The target is a Zn-ribbon domain-containing OB-fold protein from Alphaproteobacteria.

Target sequence: MAEDKNTLDPDADPYWEGAAKGVLRYRRCTNCSIAIFYPRSICPNCGATDPKWAVSEGAGVVYACTTVHRAPPAFAERAPYTVLLVDLDEGFRMMGGLLSEPCETTVVVGDRVTVTFTDGPDGRPAPYFKPV

Starting nanobody, numbered sequentially along the chain: EVQLVESGGGLVQPGGSLRLSCAASGGTSYIALMGWFRQAPGKEREFVAAILLRLGKPAYADSVKGRFTISADNSKNTAYLQMNSLKPEDTAVYYCAKLSYNYWADWGQGTLVTVSS

Backbone model:
Amino acid sequence: MAEDKNTLDPDADPYWEGAAKGVLRYRRCTNCSIAIFYPRSICPNCGATDPKWAVSEGAGVVYACTTVHRAPPAFAERAPYTVLLVDLDEGFRMMGGLLSEPCETTVVVGDRVTVTFTDGPDGRPAPYFKPV
Amino acid sequence: EVQLVESGGGLVQPGGSLRLSCAASGGTSYIALMGWFRQAPGKEREFVAAILLRLGKPAYADSVKGRFTISADNSKNTAYLQMNSLKPEDTAVYYCAKLSYNYWADWGQGTLVTVSS
Repeated sequence: MAEDKNTLDPDADPYWEGAAKGVLRYRRCTNCSIAIFYPRSICPNCGATDPKWAVSEGAGVVYACTTVHRAPPAFAERAPYTVLLVDLDEGFRMMGGLLSEPCETTVVVGDRVTVTFTDGPDGRPAPYFKPV
Repeated sequence: EVQLVESGGGLVQPGGSLRLSCAASGGTSYIALMGWFRQAPGKEREFVAAILLRLGKPAYADSVKGRFTISADNSKNTAYLQMNSLKPEDTAVYYCAKLSYNYWADWGQGTLVTVSS
């Protein structure tokens, strides 16, 4: 069992608990209803505090994709790989990888995708997307 | 660029109903969330209702729950606000907006709703 190296960020603990179980958690502002991903305790739109935790269905649309050819040392064995920005149906955008195992897959902007979590290069669950 | 146009405002007696529309024009991009805000004289703009267009899930401010219903026609990028059991405190300019990344943006010009006997 990998240790949670980000335990010092209490705003993110429920996110990591969810990710370890394969569940995408996010926060939603109780004042203006905007979804807040990189989970924070303050709404970026209206400044209200303590947004509520919610669960995403994990489905969305590819907003952007790019291929990383020159990876940092921790990612060197994985290059080239595809990084996605995905607009989740719940109204937030997140980054994740393109799931390429067991075989090569490709996506383009506008494709529908779903999230899964698998071990990232640092041993923590990381979000990867696959075509629906 | 996307423009949001509100319509349907007017004068109505307490207890009456109005239906507001917010239509997006110009753009063709995906819109995940549309919503309504209102601003009464001397007050700050406040949230009224929002809807996730693909999921059909609404959210409401406490002050309007049970009286207002938000709906959407995703094929037309249009949101509707059915306002029932209107009260004088609902008097305000109603603004439509859509989600841009992590904030409400592309505000319409507003439509005036007056609830008065």

All structures and binding outcomes here are computed predictions, not measurements.

Q: The binder's Tyr103, in CDR3, rests against the target's Asn45. Does Tyr103Ala give better predicted affinity than the starting design has?

A: No, poorer predicted affinity. Alanine only grazes the target's Ile34 and Asn45, probably because a methyl group cannot cover the surface that the ring did. The starting sequence remains the working design.

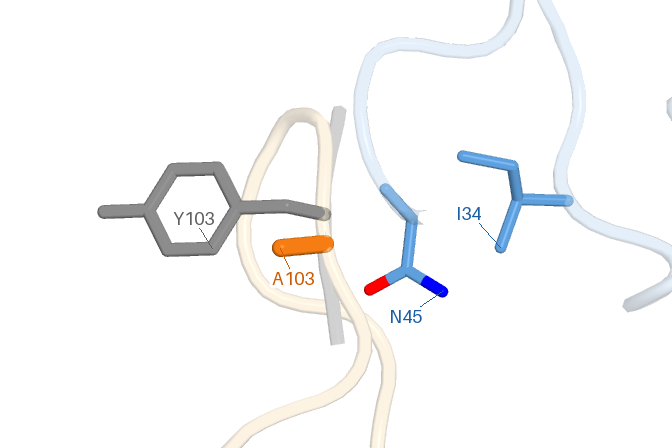
Tyr103Ala beside the target's Ile34 and Asn45, with the old side chain gray, the new one orange and target residues blue. Here and below, any dashes link polar atoms that lie close in one sampled model; the description keeps to bonds found in a majority of the models.

Q: The binder's Arg54, in CDR2, forms a salt bridge with the target's Asp89 and lies against the like-charged Arg112, while Tyr103 meets Asn45. How would Arg54Leu + Tyr103Ser change the modelled interaction?

A: It would weaken it greatly, leaving no reliable pose. Leucine cannot pair with an acid, and serine lacks the ring. Either loss could be responsible, and both substitutions are dropped.

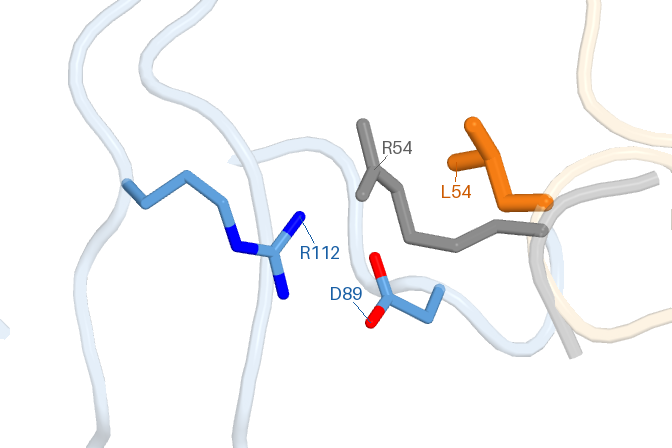
Arg54Leu, laid onto the working design's pose, near the target's Asp89 and Arg112.

Q: The binder's Leu52, in CDR2, packs against the target's Glu90. Does Leu52Ile undermine the working design's predicted binding?

A: No, it builds on it. Isoleucine keeps the Glu90 contact, and the binder's Leu55 now also reaches the target's Glu57. Branching closer to the backbone may settle CDR2 against these acidic loops. Ile52 joins the working design.

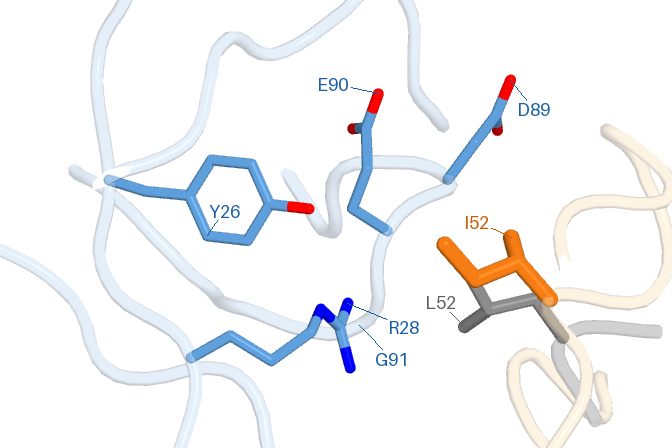
Leu52Ile among the target's Tyr26, Arg28, Asp89, Glu90 and Gly91.

Q: The binder's Leu33, in CDR1, now just brushes the target's Arg28, Ser33, Glu90 and Gly91. Is Leu33Gln harmful or helpful to the modelled complex?

A: Very harmful in this background, with no dependable pose. The faint contacts of the leucine do not explain so large an effect. The working design keeps Leu33.

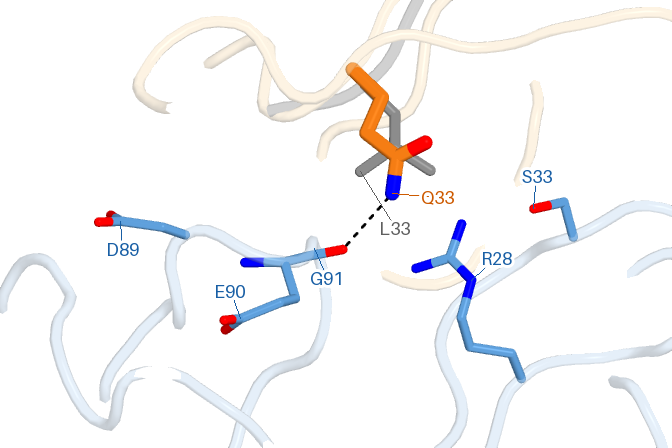
Leu33Gln near the target's Arg28, Ser33, Asp89, Glu90 and Gly91.

Q: With the binder's Leu33 skimming that same patch and Tyr103 against the target's Asn45, does Leu33Gln + Tyr103Gly give better predicted affinity than the working design has?

A: No, far poorer predicted affinity, and the binder cannot be placed with confidence. Glutamine alone already does that here, so this candidate tells us little about the glycine. Neither is kept.

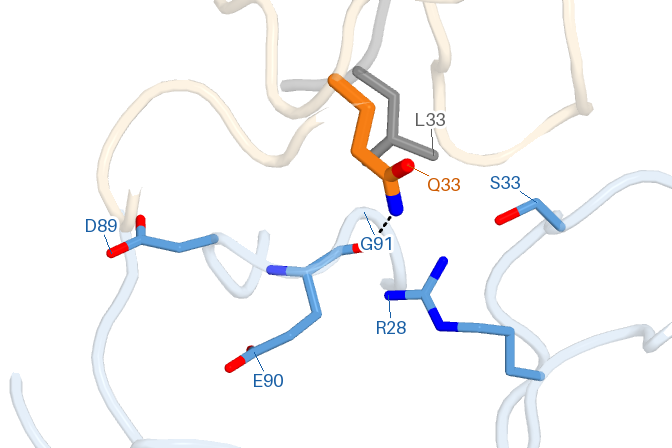
Leu33Gln, from the paired candidate, with the target's Arg28, Ser33, Glu90 and Gly91.

Q: The binder's Trp104, in CDR3, packs against the target's Cys32 and Ile34. It hydrogen-bonds to the Cys32 backbone, and its own backbone bonds to Asn45. How would Trp104Tyr change the modelled interaction?

A: It would weaken it sharply, and no trustworthy pose emerges. Tyrosine is aromatic too, but it is smaller and holds its hydrogen-bond donor elsewhere, so it probably cannot match the indole's fit. Trp104 stays.

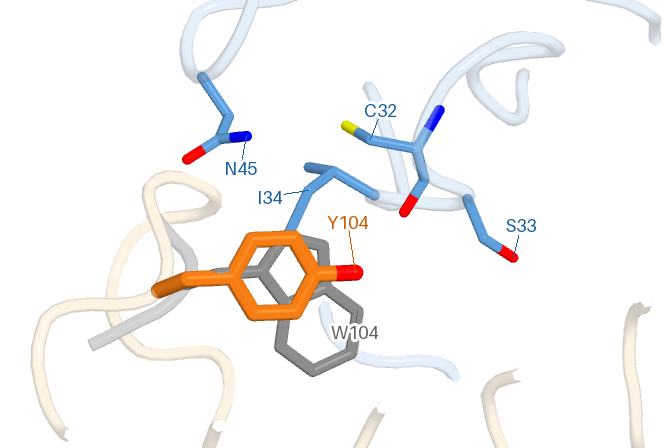
Trp104Tyr, laid onto the working design's pose, by the target's Cys32, Ser33, Ile34 and Asn45.

Q: The binder's Ile52 leans on the target's Glu90, and Tyr103 on Asn45. Does Ile52Gln + Tyr103Gly undermine the working design's predicted binding?

A: Yes, severely, and the model finds no convincing arrangement. The pair makes a nonpolar CDR2 contact polar and removes a CDR3 side chain, and we cannot divide the blame from this result. Both are discarded.

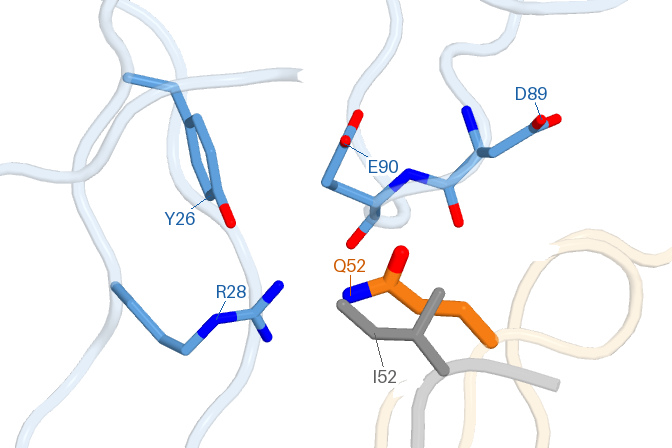
Ile52Gln near the target's Tyr26, Arg28, Asp89 and Glu90.

Q: In CDR2, the binder's Arg54 pairs with the target's Asp89 beside Arg112, and Leu55 lies across Glu57, Asp89 and Glu90. Is Arg54His + Leu55Ile harmful or helpful to the modelled complex?

A: Very harmful, with the pose left uncertain. Histidine is shorter than arginine and mostly uncharged, so the salt bridge is probably lost, though isoleucine's different shape may contribute. The working design is unchanged.

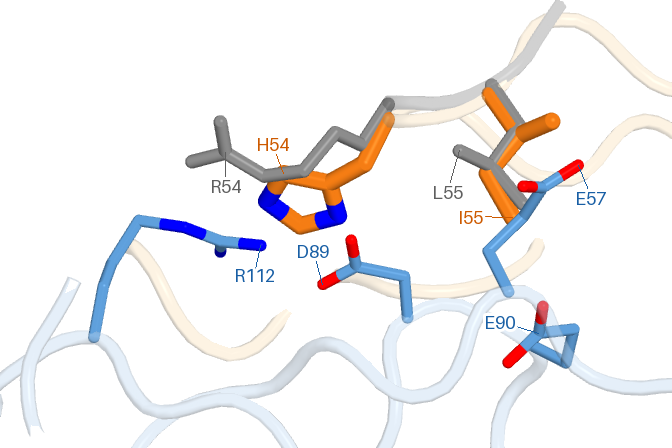
Arg54His + Leu55Ile, laid onto the working design's pose, facing the target's Glu57, Asp89, Glu90 and Arg112.

Q: In CDR3, the binder's Leu99 touches the target's Gly91, and Tyr101 lies against Arg93. Does Leu99Arg + Tyr101Arg give better predicted affinity than the working design has?

A: No, much poorer predicted affinity, without a credible pose. An arginine at 101 might repel the target's Arg93, and one at 99 might be too long for its space. The effects cannot be separated, and neither substitution is retained.

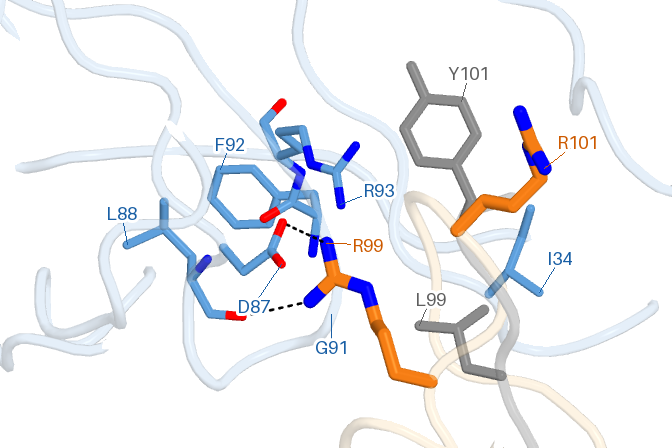
Leu99Arg + Tyr101Arg near the target's Ile34, Asp87, Gly91, Phe92 and Arg93.

Q: The binder's Tyr103 still rests on the target's Asn45. How would Tyr103Gly alone change the modelled interaction?

A: It would weaken it greatly, and no reliable pose remains. Glycine removes the ring and probably loosens the backbone next to Trp104. This substitution could by itself account for the poor showing of both pairs that contained it. Tyr103 stays.

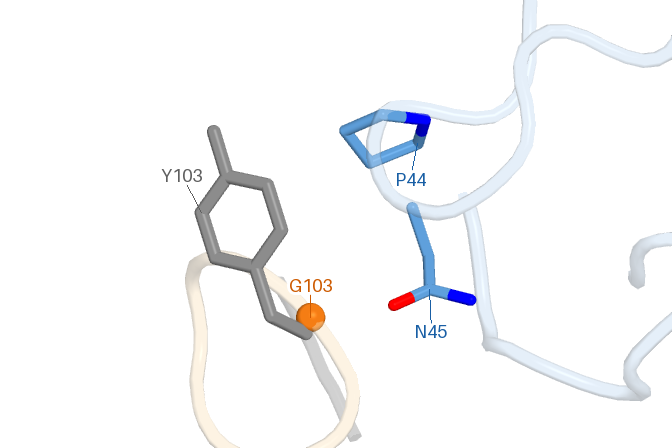
Tyr103Gly, laid onto the working design's pose, beside the target's Pro44 and Asn45.

Q: The binder's Lys57, in CDR2, forms a salt bridge with the target's Glu57. Does Lys57His undermine the working design's predicted binding?

A: Yes, badly, and the binder has no well-defined placement. Histidine likely lacks both the reach and the steady positive charge needed to pair with that glutamate. Lys57 is kept.

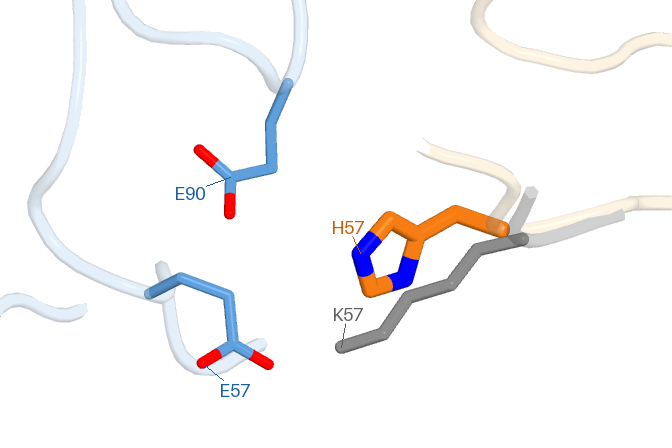
Lys57His, laid onto the working design's pose, near the target's Glu57 and Glu90.

Q: The binder's Leu99 sits against the target's Gly91. Is Leu99Asn harmful or helpful to the modelled complex?

A: Helpful. Asparagine makes only glancing contact with the target's Ile34 and Gly91, but the binder's Leu33 now packs against Ile34. The benefit may be indirect, with a compact, neutral side chain letting its neighbors settle closer. The working design now carries Ile52 and Asn99.

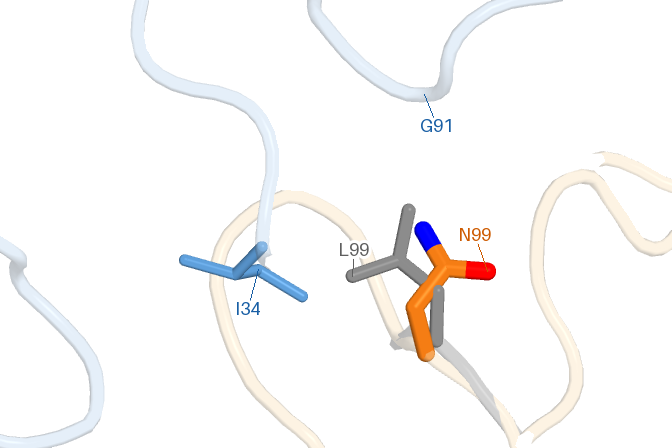
Leu99Asn beside the target's Ile34 and Gly91.

Q: The binder's Leu55 spans the target's Glu57, Asp89 and Glu90. Does Leu55Pro give better predicted affinity than the working design has?

A: No, far poorer predicted affinity. Proline holds no lasting contact, and the pose shifts. The binder's Arg54 leaves the target's Arg112, and Lys57 loses its salt bridge to Glu57. Proline's constrained backbone probably reshapes CDR2, displacing its neighbors too. It is not kept.

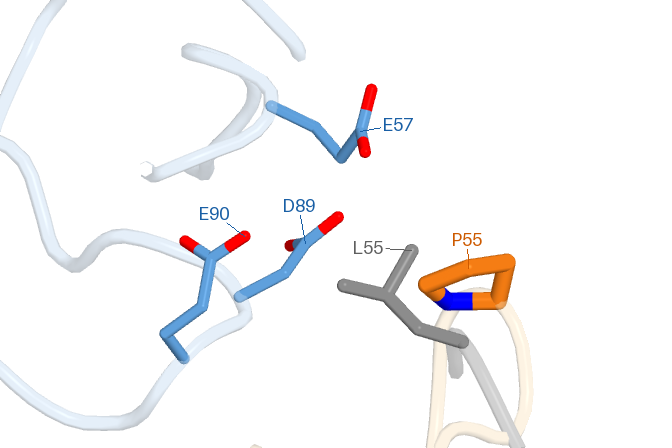
Leu55Pro near the target's Glu57, Asp89 and Glu90.

Q: The binder's Asn99 grazes the target's Ile34 and Gly91, while Trp104 packs against Cys32, Ile34 and Asn45 and hydrogen-bonds with Cys32 and Asn45. How would Asn99Glu + Trp104Phe change the modelled interaction?

A: It would weaken it drastically, leaving no dependable pose. Phenylalanine has no side-chain donor for the Cys32 backbone, and glutamate brings negative charge toward an already acidic region. Either could matter, and both are dropped.

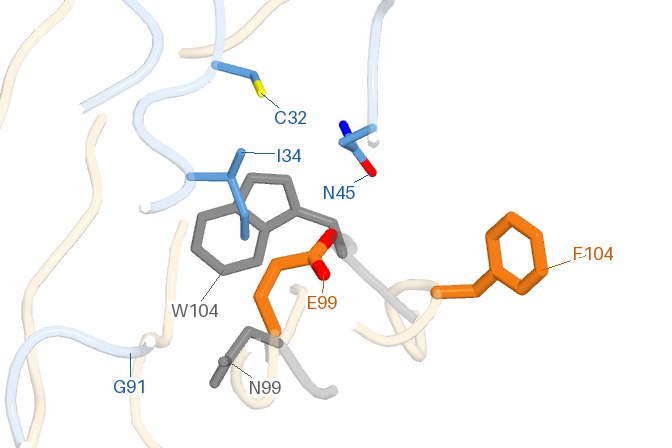
Asn99Glu + Trp104Phe, laid onto the working design's pose, with the target's Cys32, Ile34, Asn45 and Gly91.

Q: The binder's Tyr30, in CDR1, touches the target's Val61 and hydrogen-bonds to Asp89. Asn102, in CDR3, touches Pro44 and bonds to the Ala35 backbone. Does Tyr30His + Asn102Trp undermine the working design's predicted binding?

A: Yes, severely, and the binder adopts a different pose. His30 meets the target's Arg70, Ala71 and Pro72, while Trp102 meets Val83, Met95, Gly96, Gly97 and Tyr128. Perhaps tryptophan is too bulky for the original site, or histidine too short to reach Asp89. New contacts need not mean a better design, and neither substitution is kept.

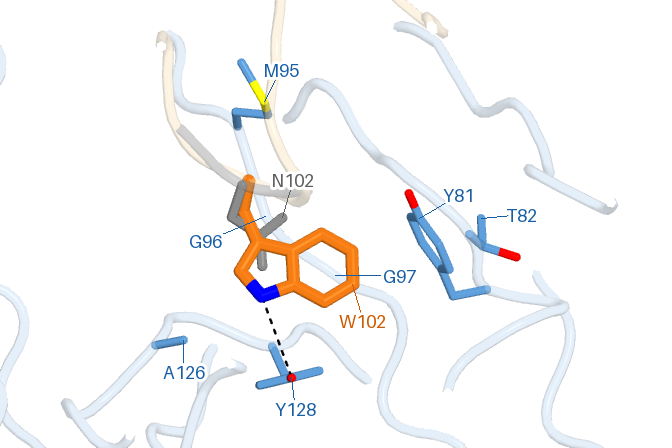
Asn102Trp, with the earlier binder laid onto the candidate's pose, among the target's Tyr81, Met95, Gly96, Gly97 and Tyr128.

Q: The binder's Leu33 now packs against the target's Ile34, and Leu55 against Glu57, Asp89 and Glu90. Is Leu33Gln + Leu55Gln harmful or helpful to the modelled complex?

A: Helpful. Gln33 hydrogen-bonds to the target's Arg28 and the Ser33 backbone. Gln55 lies against Glu57 and Glu90 and hydrogen-bonds to the latter. The binder's Tyr30 also gains contact with the target's Asp87, and Asn99 with Ile34.

Amides plausibly suit these polar partners, but recall that Leu33Gln alone fared very poorly before Asn99 was present. Its value may depend on Asn99, Gln55 or both, or Gln55 may supply the gain. Both glutamines enter the working design.

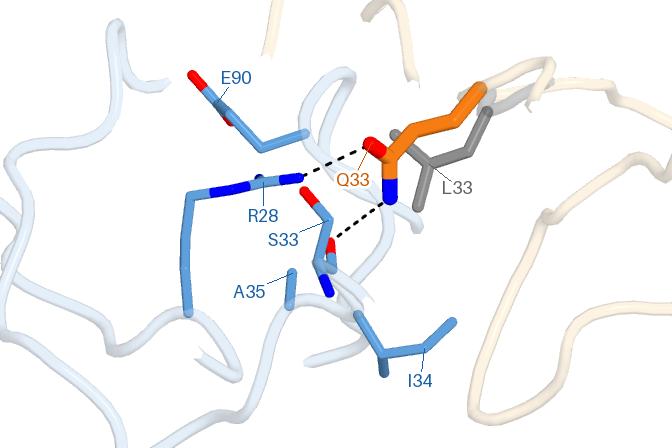
Leu33Gln with the target's Arg28, Ser33, Ile34, Ala35 and Glu90.

Q: The binder's Ile52 still packs against the target's Glu90. Does Ile52Gln give better predicted affinity than the working design has?

A: No, poorer predicted affinity. Glutamine only skims the target's Arg28 and Glu90. The binder's Tyr30 gains packing with Asp89 and Tyr101 with Phe92, but Phe37 and Trp104 no longer pack against Cys32. A branched, nonpolar side chain seems to seat the binder better here, even beside an acid. Ile52 stays.

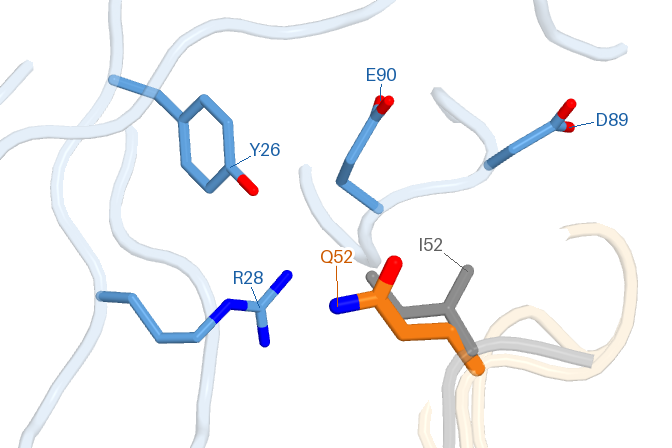
Ile52Gln as a single substitution, near the target's Tyr26, Arg28, Asp89 and Glu90.

The best design overall carries Leu33Gln + Leu52Ile + Leu55Gln + Leu99Asn. It is predicted to bind far better than the start, and its interface is modelled with confidence.

Final sequence: EVQLVESGGGLVQPGGSLRLSCAASGGTSYIAQMGWFRQAPGKEREFVAAIILRQGKPAYADSVKGRFTISADNSKNTAYLQMNSLKPEDTAVYYCAKNSYNYWADWGQGTLVTVSS

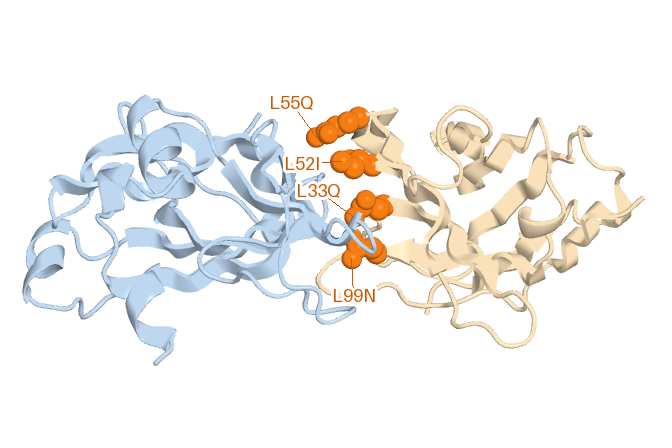
The whole final complex, with the target pale blue, the binder pale orange and the side chains that differ from the start as orange spheres.

So what does this target want? Around its Cys32, Ile34, Pro44 and Asn45, the predictions favor aromatic side chains: the binder's Trp104, with its hydrogen-bonding indole, and Tyr103, supported by framework Phe37 and Phe47. Against the target's acidic Glu57, Asp89 and Glu90, they favor long positive side chains at binder positions 57 and 54, isoleucine at 52 and an undistorted CDR2.

They also favor a compact, neutral asparagine at binder position 99 and, in its company, the glutamines at 33 and 55 taken together. The binder's Tyr30, Tyr101 and Asn102 complete the interface, with Asn102 bonding to the target's Arg40 in the final model. Like Arg54, these were changed only in pairs, so their individual importance is less certain.

The predictions argue against small residues at binder position 103, smaller rings at 104, histidine at 57, proline at 55 and glutamine at 52. More tentatively, they discourage removing the charge at 54, adding charge at 99 or 101, and adding bulk at 102.